Designing a nanobody against ribosomal protein uL23

The surface this nanobody covers is a largely hydrophobic patch of helix, strand and loop, with a few charged side chains alongside. It belongs to large ribosomal subunit protein uL23 from Vesicomyosocius okutanii subsp. Calyptogena okutanii.

The target sequence: MNQEKVLKTLLMPIVSEKMTMLSANNQYAFKVRMDSSKREIKAAVEILLGVNVENVTTLIVKGKKKIFKGRTGSRPNWKKAMVKVSAGQIIDVNRT

The starting nanobody: EVQLVESGGGLVQAGGSLRLSCVASGITDGLYNMAWYRQPPGNERDWVATIVGSLTIYADSVKGRFTVSRDNAKNTLYLQMNSLEPEDTATYYCWDYRRWIWGQGTLVTVSS

Computed backbone of the complex, before any changes:
Amino acid sequence: MNQEKVLKTLLMPIVSEKMTMLSANNQYAFKVRMDSSKREIKAAVEILLGVNVENVTTLIVKGKKKIFKGRTGSRPNWKKAMVKVSAGQIIDVNRT
Amino acid sequence: EVQLVESGGGLVQAGGSLRLSCVASGITDGLYNMAWYRQPPGNERDWVATIVGSLTIYADSVKGRFTVSRDNAKNTLYLQMNSLEPEDTATYYCWDYRRWIWGQGTLVTVSS
């Protein structure tokens, strides 16, 4: 039960050219629930990726203003987590 | 090189069922922690289901209707979708947590 709640804190992995460079440096980024804690994020990442997490940093990304045919709207804010894992962890899992 | 290829999407009437497949190629040690996501037209990609070992977890919107499973002998992840509704219309993607990659997606359209 607690594990299911913890795993649901990770809404989406963030994958881009910049984030691909971060993964080469043992850093991974996620969109997470606004009410998530760093402890919950750490636990979820350790379970899903099978790694030890060294650090979790969170920040709030403001929703972008968008204009559609003269009308103004904005997307909701969302929370980003950046997670540093122990060096060599992903490499060790993939060695066979 | 690891690749994920989804299939099984299509057009289905509300109340219908589909089974999606995600075949992983280029792996030698089977599937581990995997997830399904979906991206409705014009919207962000949303989490659907995750499988971790024998544990399966689901987004509230699909719980009881969708079932994730895998067959490691075939390196294939499945999503059984029952009682489909128009709001389930999306491109469905599989995600590999260990390899940090997405599949190409398969479109599911649910008409009323």
């Amino acid at each position: 039960m607690n594990q299911e709640k913890v795993l649901k804190t990770l809404l989406m992995p963030i994958v881009s050219e910049k984030m691909t460079m971060l993964s080469a440096n043992n850093q991974y980024a996620f969109k997470v629930r606004m009410d998530s804690s760093k402890r919950e994020i750490k636990a979820a990442v350790e379970i899903l990726l099978g790694v030890n997490v060294e650090n979790v940093t969170t920040l709030i990304v403001k929703g972008k203003k968008k204009i559609f045919k003269g009308r103004t709207g904005s997307r909701p804010n969302w929370k980003k987590a950046m997670v540093k894992v122990s060096a060599g962890q992903i490499i060790d899992v993939n060695r066979t | 090189e690891v690749q994920l290829v989804e299939s099984g999407g299509g057009l289905v009437q509300a109340g219908g069922s589909l089974r999606l497949s995600c075949v992983a190629s280029g792996i030698t040690d089977g599937l581990y922690n995997m997830a399904w996501y979906r991206q409705p037209p014009g919207n962000e990609r949303d989490w659907v289901a995750t499988i971790v070992g024998s544990l399966t977890i689901y987004a509230d919107s699909v719980k009881g209707r969708f079932t994730v499973s895998r067959d490691n002998a075939k390196n294939t992840l499945y999503l059984q979708m029952n009682s489909l509704e128009p709001e389930d219309t999306a491109t469905y993607y599989c995600w590999d947590y260990r390899r940090w990659i997405w599949g190409q997606g398969t479109l599911v359209t649910v008409s009323s």

The structures here are predictions, and every verdict on binding is computed from them, not measured. Residues are numbered sequentially along each chain, without an antibody numbering scheme.

At the start, the binder's CDR3 lies against the target's Pro13, Val15, Tyr28, Phe30, Leu48 and Leu49. CDR2 meets the helix running from Gln3 to Lys8, and framework residues reach the target's Leu11, Met12 and Lys31. Each mutant is made from the running best, initially this design, and compared with it.

The first mutant is Y58F, in CDR2, where the binder's Tyr58 hydrogen bonds through its backbone to the target's Lys8. With Y58F, the binder is predicted to grip the target about the same. Phe58 keeps the bond, which does not involve the missing hydroxyl. The starting design remains the running best.

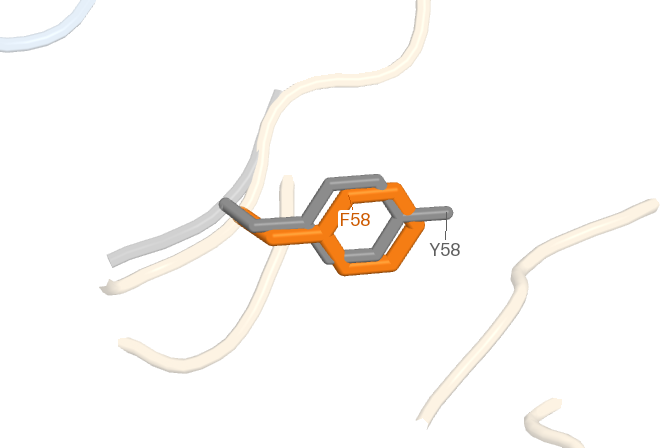
Y58F, with the old side chain gray and the new one orange; target residues, blue in these close-ups, are too distant to be drawn here. These views use one predicted model apiece and draw its polar contacts as dashes; some don't hold up in repeat predictions, and the text doesn't count them.

V52P replaces a CDR2 valine that only brushes the target's Leu7, Ile47 and Leu48. After V52P, the binder is expected to bind more loosely. Proline brushes the same residues, and the binder's Asp29 and Tyr32 pick up the target's Arg95, but its Trp100 loses the target's Leu49. Proline's constrained backbone may shift how the loops sit. Valine stays.

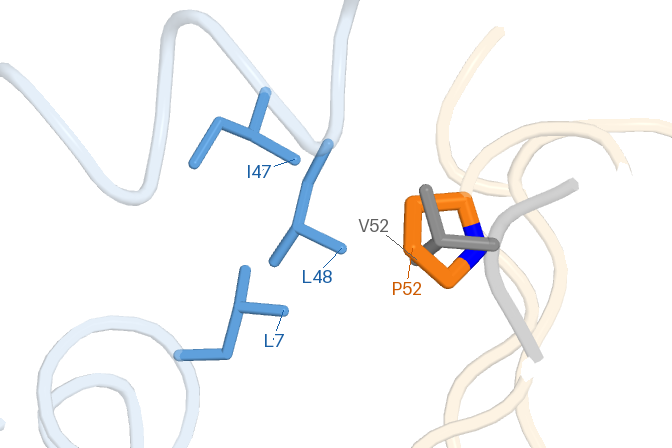
V52P beside the target's Leu7, Ile47 and Leu48.

D29N removes a negative charge from CDR1, where Asp29 has no lasting contact with the target. The D29N variant is predicted to show binding on par with the running best. Asn29 finds no steady partner either, so the charge here seems to matter little. The replacement is not kept.

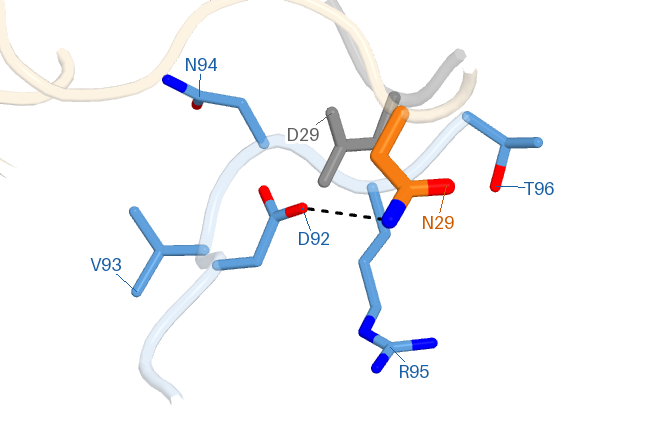
D29N and the target's stretch from Asp92 to Thr96.

The next mutant combines N33S, T50V and Y58F. In CDR1, Asn33 hydrogen bonds to the backbone of the target's Ile47 and Leu48. In CDR2, Thr50 grazes the target's Leu48, and Tyr58 has its backbone bond to Lys8. Together, the replacements are predicted to make the binder more potent at binding the target.

Ser33 keeps the bond to Leu48 and also rests against it, while Val50 still only grazes Leu48 and Phe58 now just brushes Lys8. The binder's Val52 settles onto the target's Ile47 and Leu48, and its Trp47 onto Leu11. A smaller residue at 33 and a less polar one at 50 may let the hydrophobic surfaces close up. Y58F was neutral alone, but the credit cannot be divided with certainty. All three replacements enter the new running best.

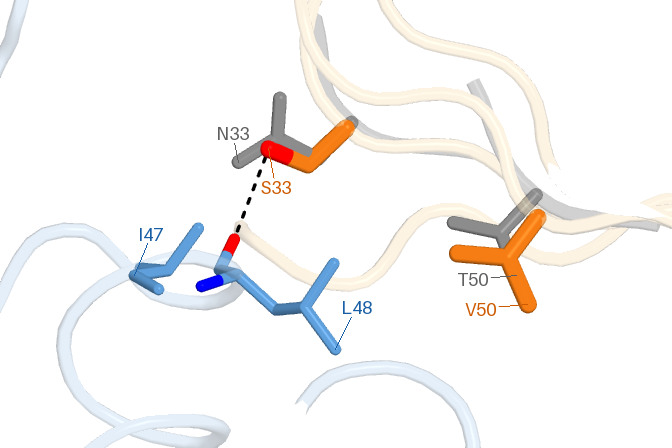
N33S and T50V next to the target's Ile47 and Leu48.

S33M, W95R and W100V come together. Ser33 holds the target's Leu48. In CDR3, Trp95 lies on the target's Pro13 and Val15, and Trp100 covers those two along with Tyr28, Phe30 and Leu49. With these replacements, the binder is predicted to grip the target far worse. No reliable bound arrangement emerges. Trading two large rings for a charge and a short side chain plausibly uncovers the hydrophobic patch, though Met33 may contribute too. None is kept.

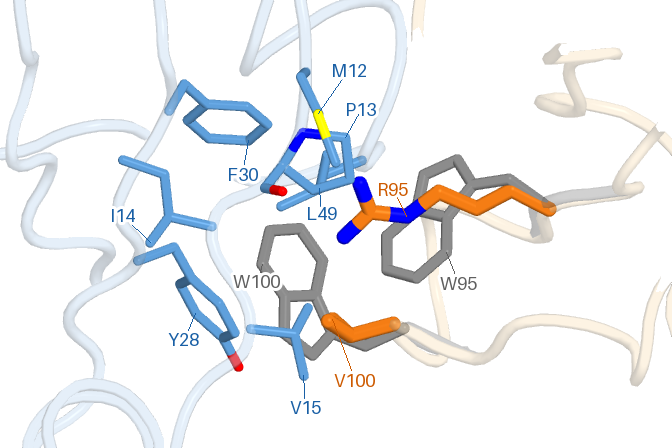
W100V and W95R, overlaid on the earlier design's pose, with target residues including Pro13, Val15, Tyr28 and Phe30.

Y97K changes the CDR3 tyrosine that rests on the target's Leu48 and Leu49. After Y97K, the binder is expected to bind much more loosely. The model cannot place it on the target with confidence. A flexible, charged lysine is probably a poor substitute for a broad ring against these leucines, and tyrosine stays.

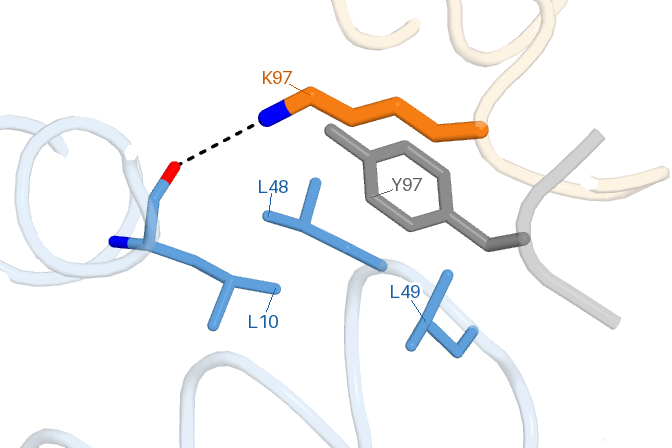
Y97K near the target's Leu10, Leu48 and Leu49.

Another mutant carries L55T, I57L and R98L. In CDR2, Leu55 touches the target's Gln3 and Leu7, and Ile57 touches Glu4, Leu7 and Lys8. In CDR3, Arg98 leans on the target's Leu49. This variant is predicted to show far weaker binding than the running best.

Thr55 has no steady contact, Leu57 loses Lys8, and Leu98 still meets Leu49. The binder's Asp60 gains a salt bridge to Lys8, but Ser33 no longer rests on the target's Leu48, nor Trp47 on Leu11. A looser fit along the helix may be responsible, although no one replacement can be blamed. All are dropped.

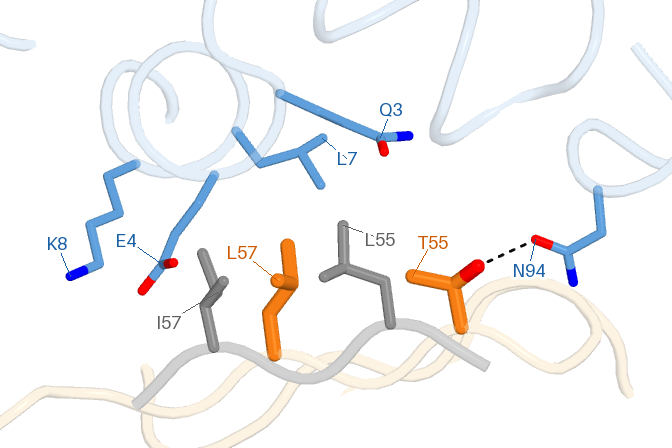
I57L and L55T with the target's Gln3, Glu4, Leu7 and Lys8.

S33R, V52I and R98Y enlarge three side chains. Ser33 bonds to and rests on the target's Leu48, Val52 sits on Ile47 and Leu48, and Arg98 meets Leu49. The combination is predicted to render the binder less potent at binding the target than the running best.

Arg33 bonds to the backbone of Ile47 and Leu48 and lies on Leu48 and Leu49. Ile52 keeps valine's partners, Tyr98 moves to the target's Ile91, and Trp100 gains a bond to the backbone of Ile14. However, the binder's Trp47, Leu55 and Ile57 lose the target's Leu11, Gln3 and Lys8, respectively. Extra bulk on one side may lift the other, and the mutant is set aside.

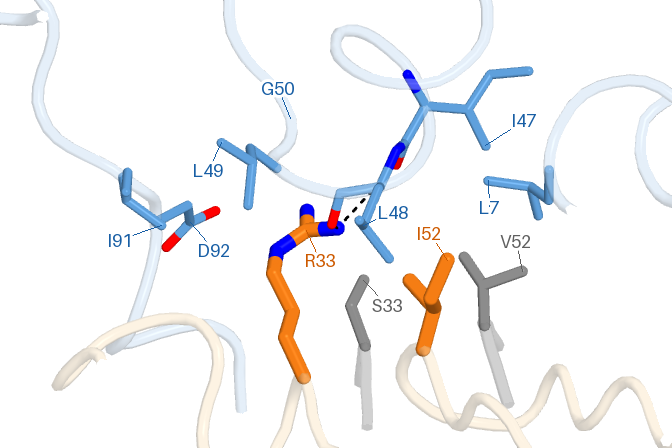
S33R and V52I with target residues including Ile47, Leu48 and Leu49.

L55P, I57Y and Y97L alter the binder's Leu55 and Ile57, which line the target's helix from Gln3 to Lys8, and its Tyr97, which covers Leu48 and Leu49. With these three, the binder is predicted to grip the target far worse. There is no trustworthy complex to inspect. Disturbing two parts of the interface at once could explain this, but the separate effects are unknown. None is carried forward.

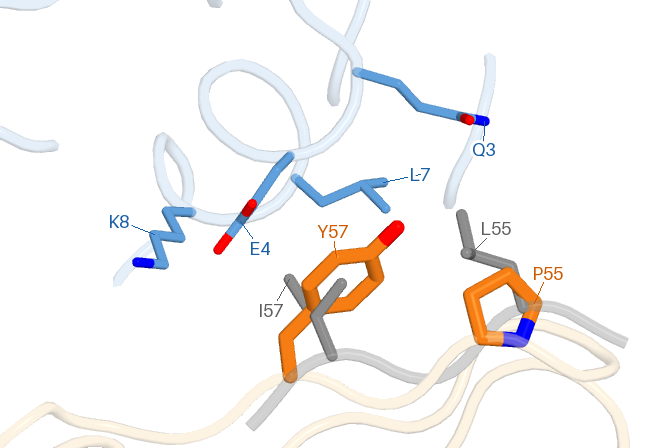
I57Y and L55P beside the target's Gln3, Glu4, Leu7 and Lys8.

Y97S puts a small polar residue in place of the ring on the target's Leu48 and Leu49. After Y97S, the binder is expected to bind much more loosely. Ser97 touches Leu48 and bonds to its backbone, and Trp95 also reaches Leu48, but position 97 loses Leu49. The binder's Ser33 and Val52 stop resting on Leu48, and Tyr37 loses its bond to the target's Leu11 backbone. The new hydrogen bond apparently cannot make up for the ring, so Tyr97 remains.

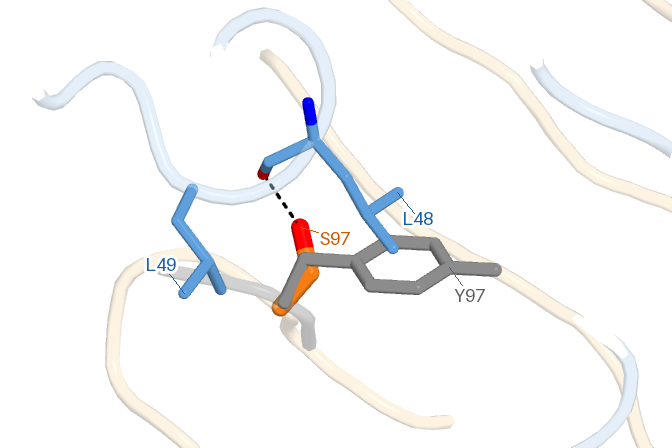
Y97S against the target's Leu48 and Leu49.

W95F, Y97H and R98M all fall in CDR3. Trp95 lies on the target's Pro13 and Val15, Tyr97 on Leu48 and Leu49, and Arg98 on Leu49. This variant is expected to show far weaker binding than the running best. The prediction settles on no dependable placement. Both new rings are smaller, which hints that aromatic character alone is not enough, though Met98 could share the blame. The running best is unchanged.

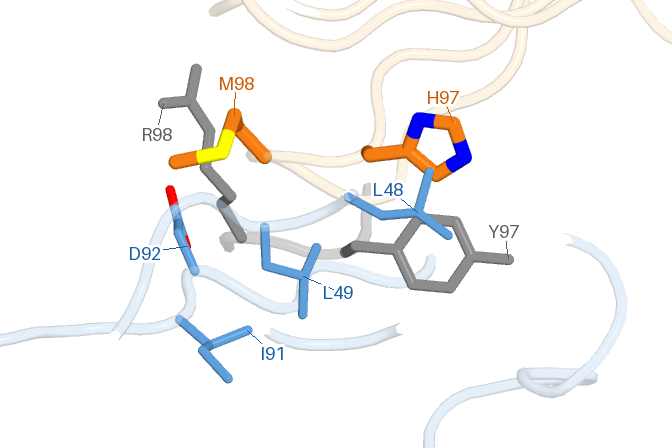
R98M and Y97H near the target's Leu48, Leu49, Ile91 and Asp92.

Y32T, T56I and W100G are tried together. Tyr32 in CDR1 and Thr56 in CDR2 have no steady target contacts, while Trp100 spans the target's Pro13, Val15, Tyr28, Phe30 and Leu49. The set is predicted to leave the binder much less potent at binding the target. Thr32 and Ile56 remain out of steady contact, Gly100 only skims the target's Val93, and Trp95 loses Val15. The missing tryptophan is the likeliest cause, although it is not tested alone. The mutant is discarded.

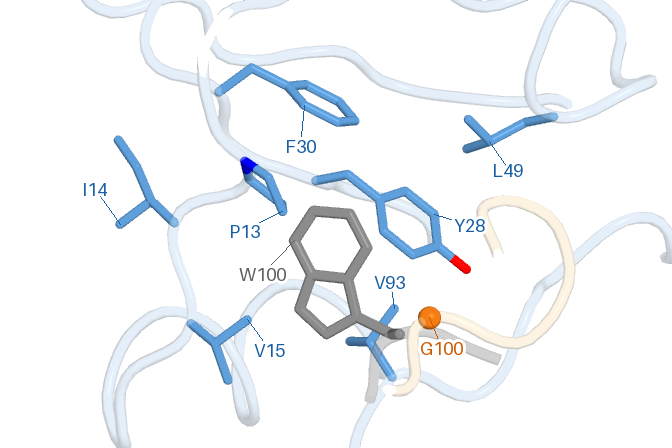
W100G with target residues including Pro13, Val15, Tyr28, Phe30 and Leu49.

V50I adds a carbon to the CDR2 valine that grazes the target's Leu48. With V50I, the binder is predicted to grip the target better. Ile50 lightly touches both Leu7 and Leu48, and may fill a little space between them. The contacts do not really explain the gain, since the binder's Tyr37, Arg45 and Leu55 lose the target's Pro13, Met12 and Gln3, respectively. This mutant becomes the running best.

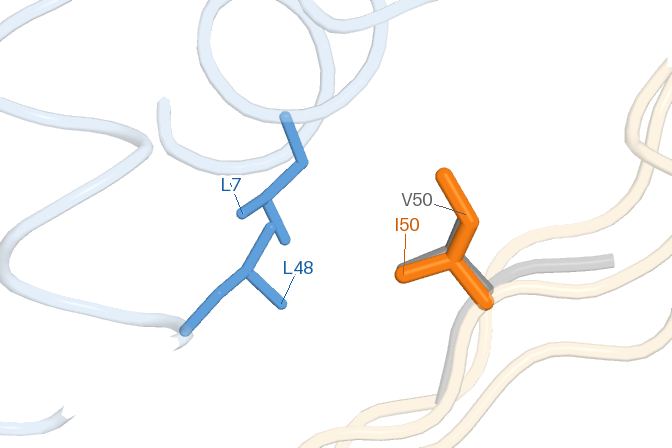
V50I with the target's Leu7 and Leu48.

I57K places a positive charge where Ile57 now rests on the target's Glu4 and Lys8. After I57K, the binder is expected to bind much more loosely. Lys57 loses Glu4 and lies against Lys8, where the like charges probably repel. The binder's Tyr37 and Arg45 regain their lost contacts, but Trp47 loses the target's Leu11, Arg98 loses Leu49 and Trp100 loses Val15. Isoleucine stays.

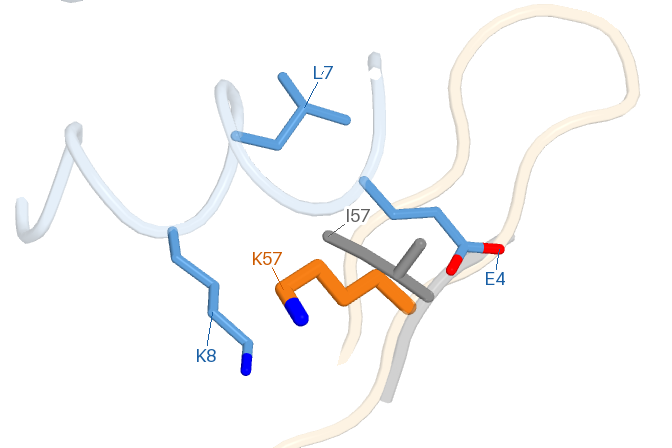
I57K near the target's Glu4, Leu7 and Lys8.

Y97S returns, now alongside Ile50, again replacing the ring on the target's Leu48 and Leu49. The Y97S variant is predicted to show weaker binding than the running best. Serine again bonds to Leu48 without reaching Leu49, and the binder's Ser33, Tyr37 and Val52 suffer the same losses as before. The predicted drop is less severe, but the ring seems to matter in both settings and is retained.

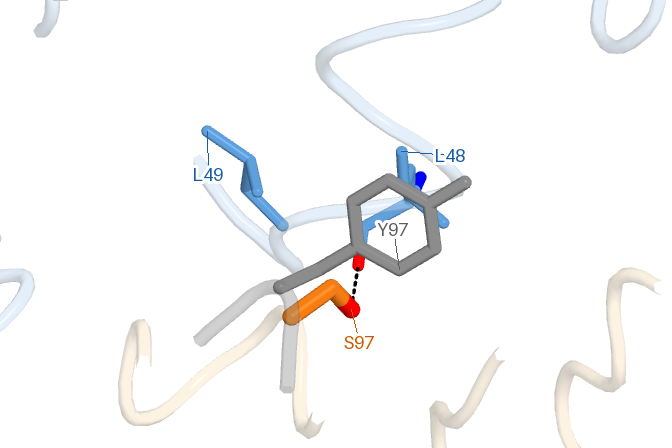
Y97S in the Ile50 design, with the target's Leu48 and Leu49.

R98K keeps the charge of Arg98, which in this design bonds to the backbone of the target's Leu48 and leans on Leu49. R98K is predicted to render the binder less potent at binding the target. Lys98 loses the bond and only brushes Leu49, Ile90, Asp92 and Val93. Trp100 loses the target's Val15, despite new contacts elsewhere, including a salt bridge from the binder's Lys63 to Glu4. Arginine's reach and hydrogen bonding may matter more than its charge, and it stays.

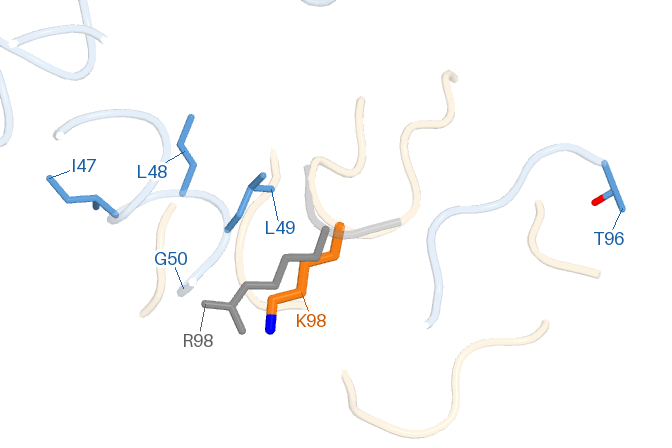
R98K with target residues including Ile47, Leu48, Leu49 and Gly50.

The best design overall is the V50I mutant, which differs from the start by N33S, T50I and Y58F. It is predicted to bind far better than the starting nanobody, with moderate confidence in the modelled interface.

Its sequence: EVQLVESGGGLVQAGGSLRLSCVASGITDGLYSMAWYRQPPGNERDWVAIIVGSLTIFADSVKGRFTVSRDNAKNTLYLQMNSLEPEDTATYYCWDYRRWIWGQGTLVTVSS

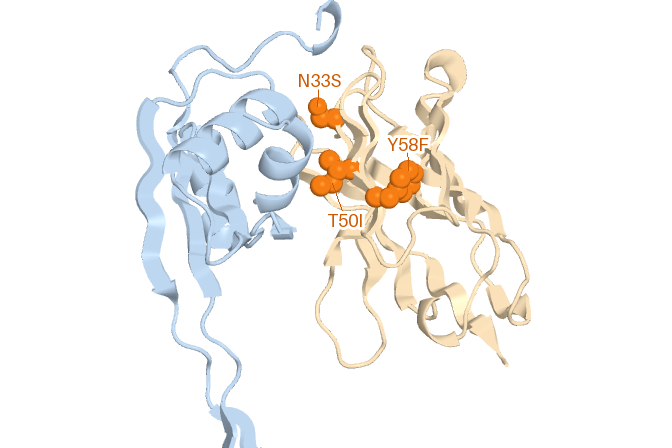
The final complex, with the target pale blue, the binder pale orange and the side chains that differ from the start as orange spheres.

For this target, the predictions favor large aromatic side chains in CDR3: Trp95 and Trp100 over the target's Pro13 and Val15, with Trp100 extending to Tyr28 and Phe30, and Tyr97 over Leu48 and Leu49. The evidence is most direct for Tyr97, since the tryptophans change only in combinations. Around the target's Leu48, the predictions favor hydrogen bonds to the backbone from a small Ser33 and a long Arg98, with hydrophobic Ile50 and Val52 nearby. An uncharged Ile57 suits the helix at Glu4 and Lys8.

The framework adds support that these mutants never replace: Tyr37 at the target's Leu11 and Met12, Trp47 at Lys8 and Leu11, Trp102 at Pro13, and Glu44 paired with Lys31. Binder positions 29 and 58 tolerate the conservative replacements tried. The predictions argue against shrinking the CDR3 rings, putting proline at 52, or putting lysine at 57, 97 or 98, and they do not reward a new hydrogen bond that costs hydrophobic cover.